Student: The target is a DUF6265 domain-containing protein from Bacteroidota.

Target sequence: MKKLLSITILLLAAQAIHAQDLSKVSWMLGQWKSVNAKTGNTSYENWTKVSDREWQGKGFRLSRSGTDTLFQEKLKIITKDNTLYYVADLKENAAPVYFKFTAINEEGFTCENPEHDFPKKISYQRDGNKLKATISGDGKEFSYYFNR

Starting binder: GKTEKLAEKFMKEFTEAFPDDPFYKKNEEDIKKEMLEMLKKQPFGGTLKAIDAIYDQAYDLVMEKMKKEEQ

Backbone model:
């Protein structure tokens, strides 16, 4: 009885540690803008803190003229089953895609879904005042650079 | 379907990128056909960054066709 209760309390404390890991990447909160030098496309990604266990984000790409929103994506970072998940909910998809966090530190994070076609891995890395987002899988890799 | 909707959005982007380009205007229908074939061959997962990667490839296809026309 007492021994089982002590183990349960320890497991609950471990779950709180995962939620607290998000604070390491609080530098990512706010608005980010990316302009592709080749295509001229502008993309935005905005992150807000909903709670210590959940962030919500939005990604979108404007037309070249800036008059239309061509693509929209709802994003989340949530705590589930003692770990963090990156959730991508692209408007054109029937269901969200979940990527499990596999690494997090003060410079960024990596999340993965090996069952997903592409990407299988997403990483966000701090680069000074910039944010580098990288997607990869099956020998392919693409990086996107965002400024404030 | 999903592939055709994506192609329509890409064609809107190309139209804005090449608004008065006579090659683009003359070959718009062929460009759409080639892009649809490219899109059907790629697994499209549910992230915007993956769509951005596919758009970059479609943009390169258009630019390559423009270079061949000049030669």
């Amino acid at each position: 009885m007492k021994k089982l209760l002590s183990i349960t309390i320890l497991l609950l404390a471990a779950q709180a540690i995962h939620a607290q890991d998000l604070s390491k990447v609080s530098w990512m909160l706010g608005q980010w803008k990316s302009v592709n030098a080749k295509t001229g496309n502008t993309s935005y990604e905005n992150w807000t803190k909903v709670s210590d266990r959940e962030w919500q984000g939005k990604g979108f790409r404007l037309s070249r003229s800036g008059t239309d929103t061509l693509f929209q994506e709802k994003l989340k970072i949530i705590t589930k089953d003692n770990t963090l998940y990156y959730v991508a909910d692209l408007k054109e998809n029937a269901a969200p895609v979940y990527f499990k966090f596999t690494a997090i530190n003060e410079e960024g994070f990596t999340c993965e879904n090996p069952e997903h076609d592409f990407p299988k891995k997403i990483s966000y890395q701090r680069d000074g005042n910039k944010l580098k987002a990288t997607i990869s899988g099956d020998g392919k890799e693409f990086s996107y650079y965002f400024n404030r | 379907g999903k592939t055709e909707k994506l192609a329509e959005k890409f064609m809107k982007e190309f139209t804005e990128a090449f608004p008065d380009d006579p090659f683009y205007k003359k070959n718009e229908e062929d460009i759409k056909k080639e892009m649809l074939e490219m899109l059907k061959k790629q697994p499209f997962g549910g992230t915007l960054k993956a769509i951005d990667a596919i758009y970059d490839q479609a943009y390169d296809l258009v630019m390559e066709k423009m270079k061949k026309e000049e030669q």

Tutor: Every structure and effect here comes from computational prediction, not measurement.

Student: What happens to binding if we go with Glu16→Gln in the binder's helix 1 and Leu48→His in helix 3?

Tutor: It is predicted to get much weaker, so the starting design remains the parent, our best so far. Gln16 loses hydrogen bonds to target Arg64 and Ser65. His48 gains one to target Glu45 but gives up leucine's packing against Phe60 and Phe71. A polar ring may suit that site poorly, though either swap could be responsible.

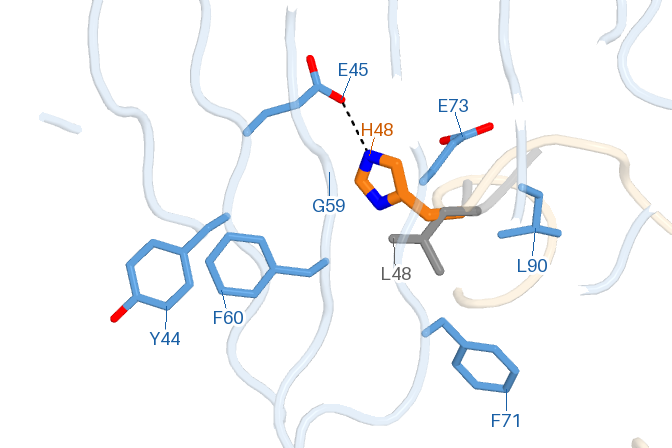
Leu48→His near target Glu45, Phe60 and Phe71, with the old side chain gray, the new one orange and target residues blue. Throughout, dashed lines are the polar contacts of just the one model drawn; the description keeps to bonds found in a majority of the models.

Student: Can you tell me whether Thr3→Asp in helix 1 and Asp52→Met in helix 3 damage the interface?

Tutor: No, they likely benefit binding, and this becomes the parent. Position 3 has no lasting contact either way. Met52 lies against target Arg61 and Tyr144, while binder Asp56 takes over the Arg61 salt bridge from position 52. Adding hydrophobic contact while keeping a charge pair may explain the gain, although neither swap is tested alone.

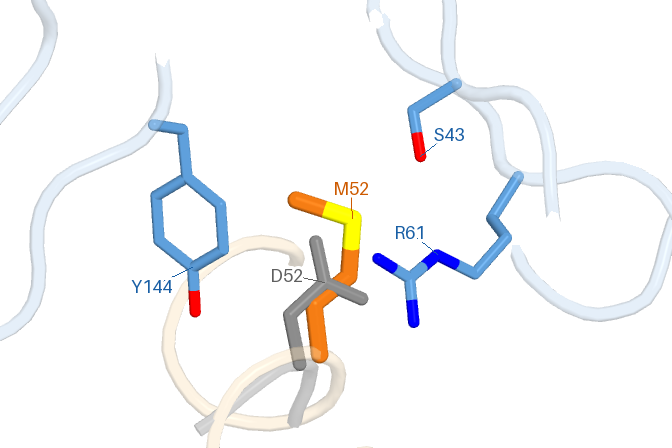
Asp52→Met beside target Ser43, Arg61 and Tyr144.

Student: True or false: relative to the parent, Gln57→Arg and Tyr59→Phe, both in helix 3, would favor binding.

Tutor: False; predicted binding is about the same, so the parent stays. Arg57 loses glutamine's contact with target Phe142. Phe59 still rests on target Lys38 and Thr39, suggesting the hydroxyl is dispensable.

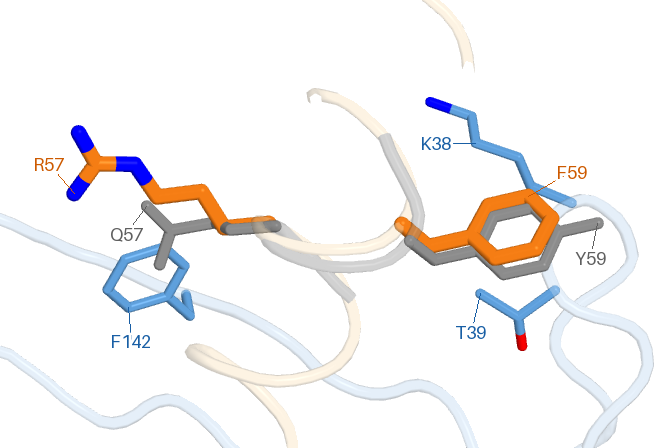
Tyr59→Phe and Gln57→Arg with target Lys38, Thr39 and Phe142.

Student: Is Met52→Trp with Tyr59→Trp an upgrade?

Tutor: More of a sidegrade in the predictions, and it isn't kept. Trp52 additionally reaches target Ser43 and Phe146. Trp59 adds contact with target Arg64 and a hydrogen bond to the Lys38 backbone. Both rings fit, but the extra contacts bring no evident benefit.

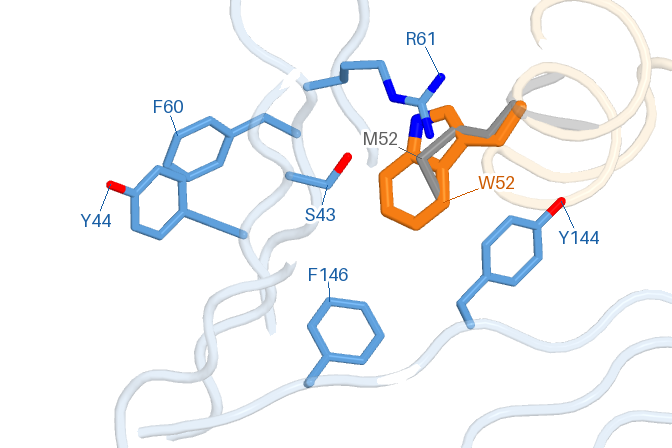
Met52→Trp among target Ser43, Arg61, Tyr144 and Phe146.

Student: Is complex formation favored or disfavored by Phe44→Val, in the loop before helix 3, with Gln57→Lys?

Tutor: Neither, by prediction, and the parent stands. Phe44 only grazes target Asn93 and Phe118, so valine has little to lose. Position 57 again lets go of target Phe142, a contact that seems optional.

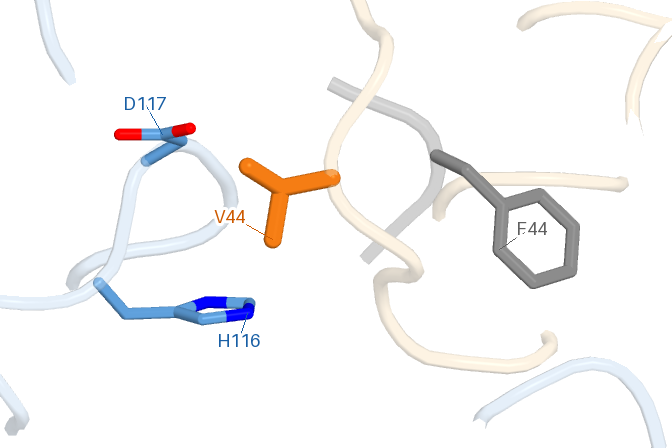
Phe44→Val near target His116 and Asp117, with the old binder overlaid on the new pose.

Student: Do Ala50→Ile and Asp56→Arg in helix 3 make a weaker or stronger partner?

Tutor: Weaker, the model suggests. The binder shifts, and Ile50 meets target Pro119 instead of Phe118. Arg56 touches target Phe142 but loses aspartate's hydrogen bond to Asn36 and salt bridge to Arg61. Charge reversal and added bulk are both plausible causes.

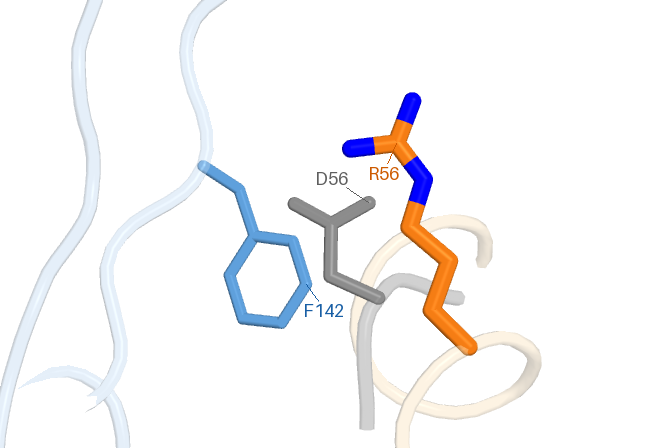
Asp56→Arg beside target Phe142, with the old binder overlaid on the new pose.

Student: What happens with Ala50→Pro and Asp60→Asn, also in helix 3?

Tutor: Predicted binding gets far weaker. Pro50 adds target Pro119 and Ile135 to its Phe118 contact, but the pose moves and helix 1 loses hydrogen bonds to the target backbone. Asn60 trades a salt bridge with target Lys38 for a hydrogen bond. Proline's rigid backbone or the lost charge could be at fault.

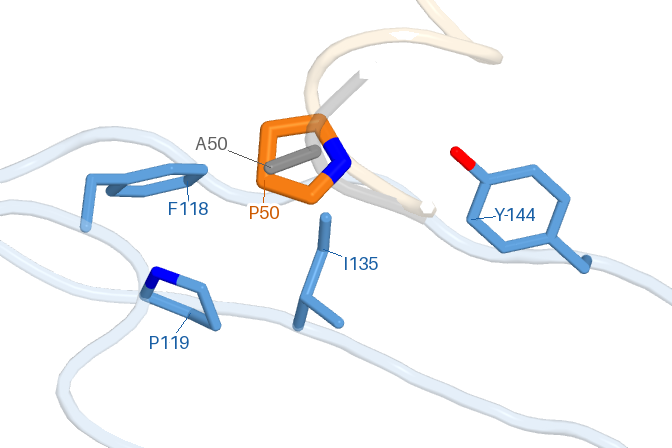
Ala50→Pro among target Phe118, Pro119, Ile135 and Tyr144.

Student: Would Gln42→Phe in the loop and Leu48→Ala damage the interface?

Tutor: No, binding likely holds, though the parent stays. Phe42 settles against target Lys140, which glutamine hardly reached. Ala48 loses target Gly59, Phe60 and Phe71 but keeps its backbone hydrogen bond to Glu73. Unless Phe42 compensates, leucine's packing is expendable, so its loss alone may not explain the histidine round.

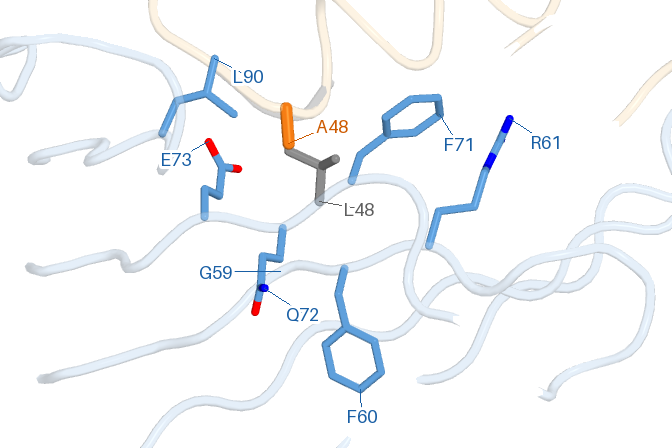
Leu48→Ala near target Gly59, Phe60, Phe71 and Glu73.

Student: True or false: Tyr55→His and Asp56→Thr in helix 3 would favor binding.

Tutor: False; they are predicted to disfavor it. Tyr55 contacts target Thr39, Leu70 and Phe71 and hydrogen-bonds to Asn41, whereas histidine only brushes Asn41. Thr56 loses the bonds to target Asn36 and Arg61. The pose shifts, perhaps because two neighboring supports go at once.

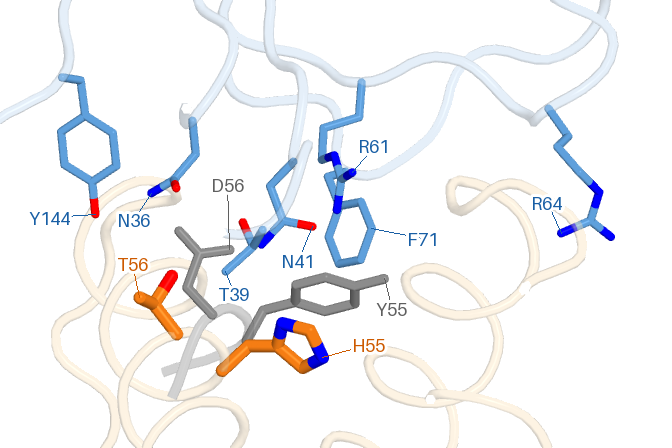
Tyr55→His and Asp56→Thr near target Asn36, Thr39, Asn41 and Arg61.

Student: Is Glu13→His in helix 1, with Phe44→Leu, an upgrade?

Tutor: It is a predicted sidegrade, and isn't adopted. His13 keeps target Leu70 but loses Ser63 and the hydrogen bond to Arg64's backbone, apparently at little net cost. Leu44, like valine there, finds no stable partner.

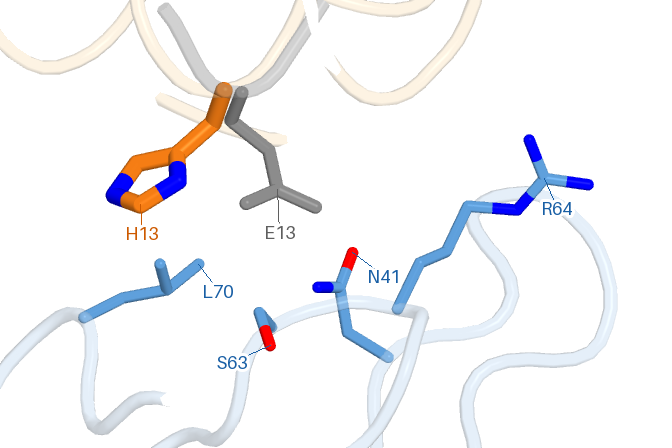
Glu13→His near target Ser63, Arg64 and Leu70.

Student: Is complex formation favored by Phe10→Tyr in helix 1 and Ile51→Leu in helix 3?

Tutor: Disfavored, according to the model. Both positions still touch target Phe71, and Leu51 keeps Leu90. Binder Tyr55 slips off Phe71, but the contacts don't really explain the drop. This hydrophobic cluster may be sensitive to shape or an added hydroxyl.

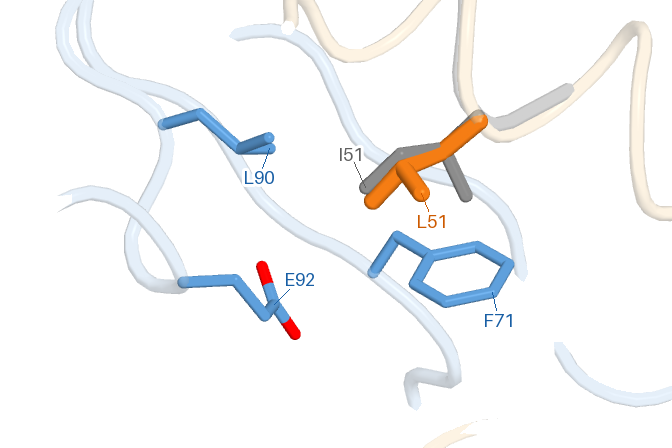
Ile51→Leu beside target Phe71, Leu90 and Glu92.

Student: Does Gly46→Leu in the loop, with Met52→Trp, give a weaker or stronger partner?

Tutor: Weaker, the prediction suggests. Position 46 keeps its backbone hydrogen bond to target Asn93 but loses the one to His116, and binder Pro43 and Ala50 leave target Phe118. Trp52 makes the same contacts as in its earlier, neutral round, so suspicion falls on Leu46. The loop may need glycine's small size or flexibility.

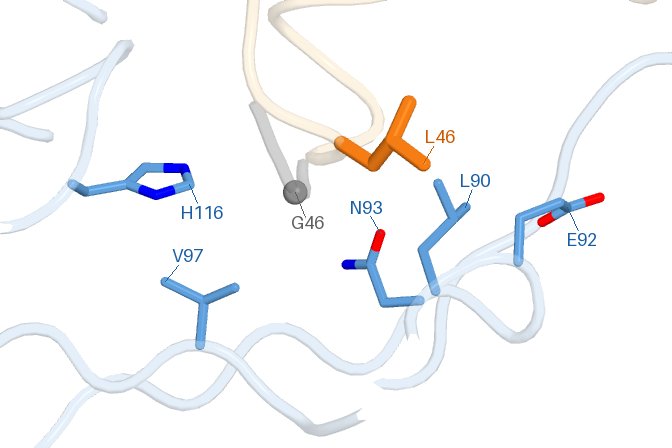
Gly46→Leu near target Leu90, Asn93 and His116.

Student: What happens with Leu6→Ile and Lys9→Arg in helix 1?

Tutor: Predicted binding improves, making this the new parent. Both residues keep target Phe71 and add packing against Glu92. Arg9 also preserves lysine's salt bridge to Glu92 and hydrogen bond to the Leu70 backbone. A closer fit here may outweigh binder Tyr55 losing target Asn41 and Phe71.

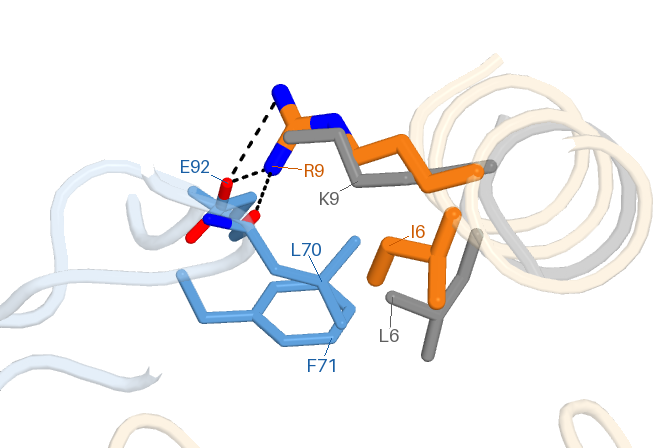
Lys9→Arg and Leu6→Ile against target Leu70, Phe71 and Glu92.

Student: Would Arg9→Lys with Lys12→Ile, also in helix 1, damage the interface?

Tutor: Yes, binding likely suffers. Lys9 keeps the salt bridge but loses the packing on target Glu92, consistent with arginine's broader head helping. However, Ile12 also removes a positive charge faintly touching target Asp68, so the blame is uncertain.

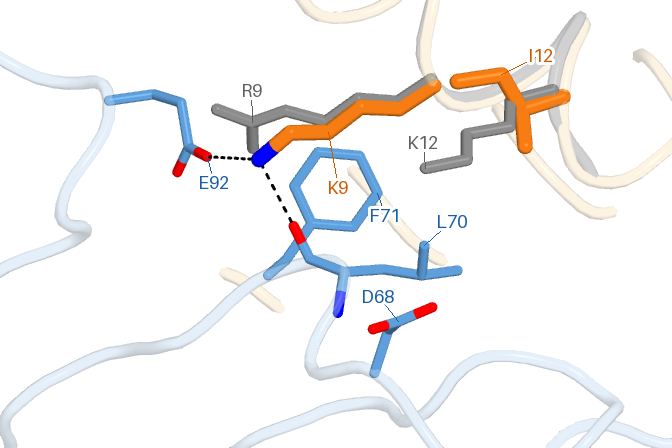
Arg9→Lys and Lys12→Ile near target Asp68, Phe71 and Glu92.

Student: True or false: Ala53→Pro and Tyr55→Glu in helix 3 would favor binding.

Tutor: False; predicted binding falls sharply. Pro53 still touches target Phe142 but, lacking an amide hydrogen, loses the backbone hydrogen bond to Tyr144. It may also distort the helix. Glu55 leaves target Thr39 and pairs with Arg61 while binder Asp56 loses that partner, so the salt bridge merely moves.

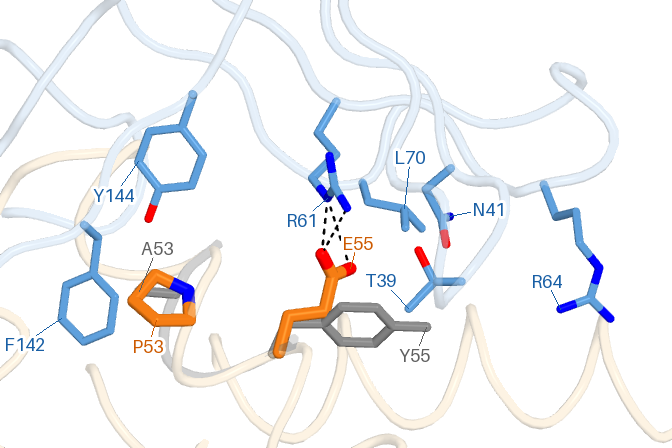
Tyr55→Glu and Ala53→Pro near target Thr39, Arg61, Phe142 and Tyr144.

Student: Is Glu13→Val, with Glu69→Asp in helix 3, an upgrade?

Tutor: No, a predicted downgrade. Position 69 has no regular contact before or after. Val13 keeps target Leu70 but loses Ser63 and Arg64, and binder Ile6 comes off target Phe71 and Glu92. Histidine lost the same position 13 contacts harmlessly, so valine's branched shape, unfavorable in helices, may matter more.

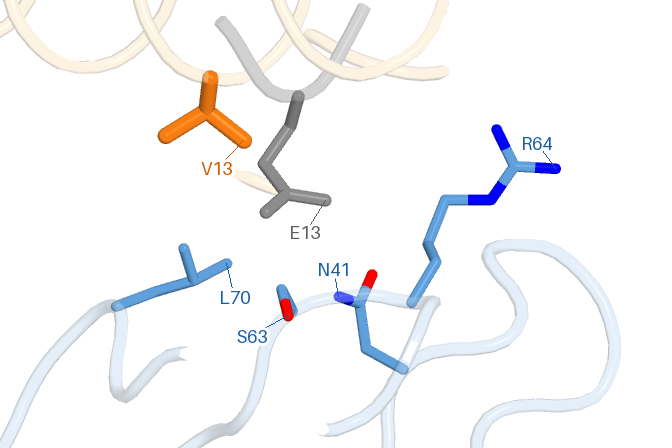
Glu13→Val near target Ser63, Arg64 and Leu70.

Student: Is complex formation favored or disfavored by Lys12→Ile with Glu13→Val?

Tutor: Strongly disfavored, in the predictions. Ile12 has no steady partner, Val13 again holds only target Leu70, and binder Ala17 leaves target Arg64. Both swaps appeared in earlier losing pairs, suggesting that branched hydrophobic residues suit this polar edge poorly.

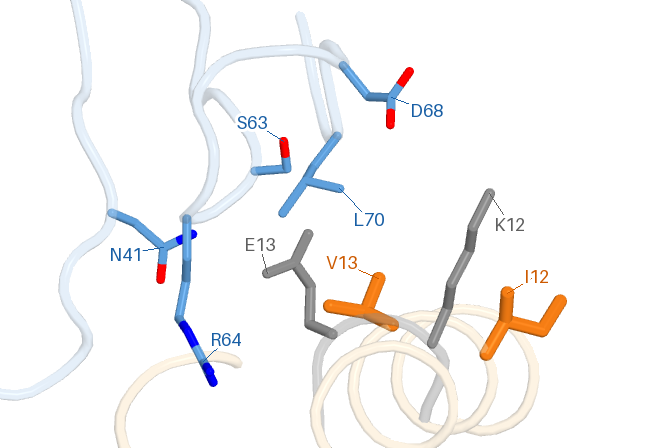
Glu13→Val and Lys12→Ile near target Ser63, Arg64, Asp68 and Leu70.

Student: Which design comes out best?

Tutor: The parent carrying Thr3→Asp, Leu6→Ile, Lys9→Arg and Asp52→Met. It is predicted to bind better than the start, with a confidently modelled interface.

Final binder: GKDEKIAERFMKEFTEAFPDDPFYKKNEEDIKKEMLEMLKKQPFGGTLKAIMAIYDQAYDLVMEKMKKEEQ

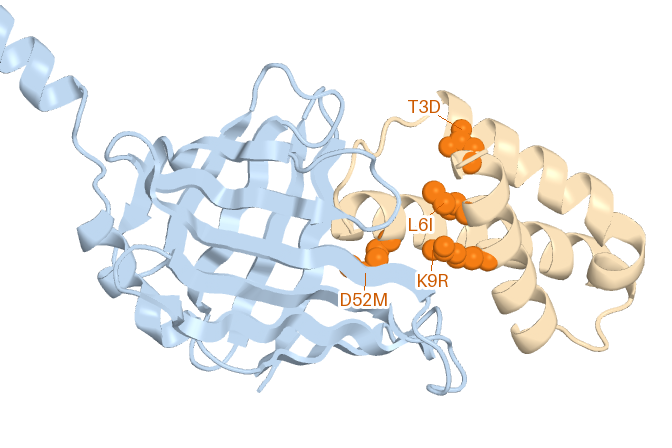
The final complex, with the target pale blue, the binder pale orange and side chains changed from the start as orange spheres.

Student: So what does this target want from a binder?

Tutor: The predictions favor hydrophobic side chains around target Phe71, supplied by binder Ile6, Phe10, Leu48 and Ile51, with Arg9 pairing with target Glu92. In helix 3, they favor Met52 against target Arg61 and Tyr144, acidic Asp56 bonding to Arg61 and Asn36, and aromatic residues at 55 and 59 near Thr39. Binder Lys49 forms a salt bridge to target Glu45 and reaches Tyr124, Ile135 and Tyr144, though it was never varied.

They also favor keeping binder Gly46, Ala50 and Ala53 small and positions 12 and 13 polar, while 44 and 57 look tolerant. They argue against proline at 50 or 53, histidine at 48 and losing the acid at 56. Since all swaps came in pairs, each single-position preference remains an inference.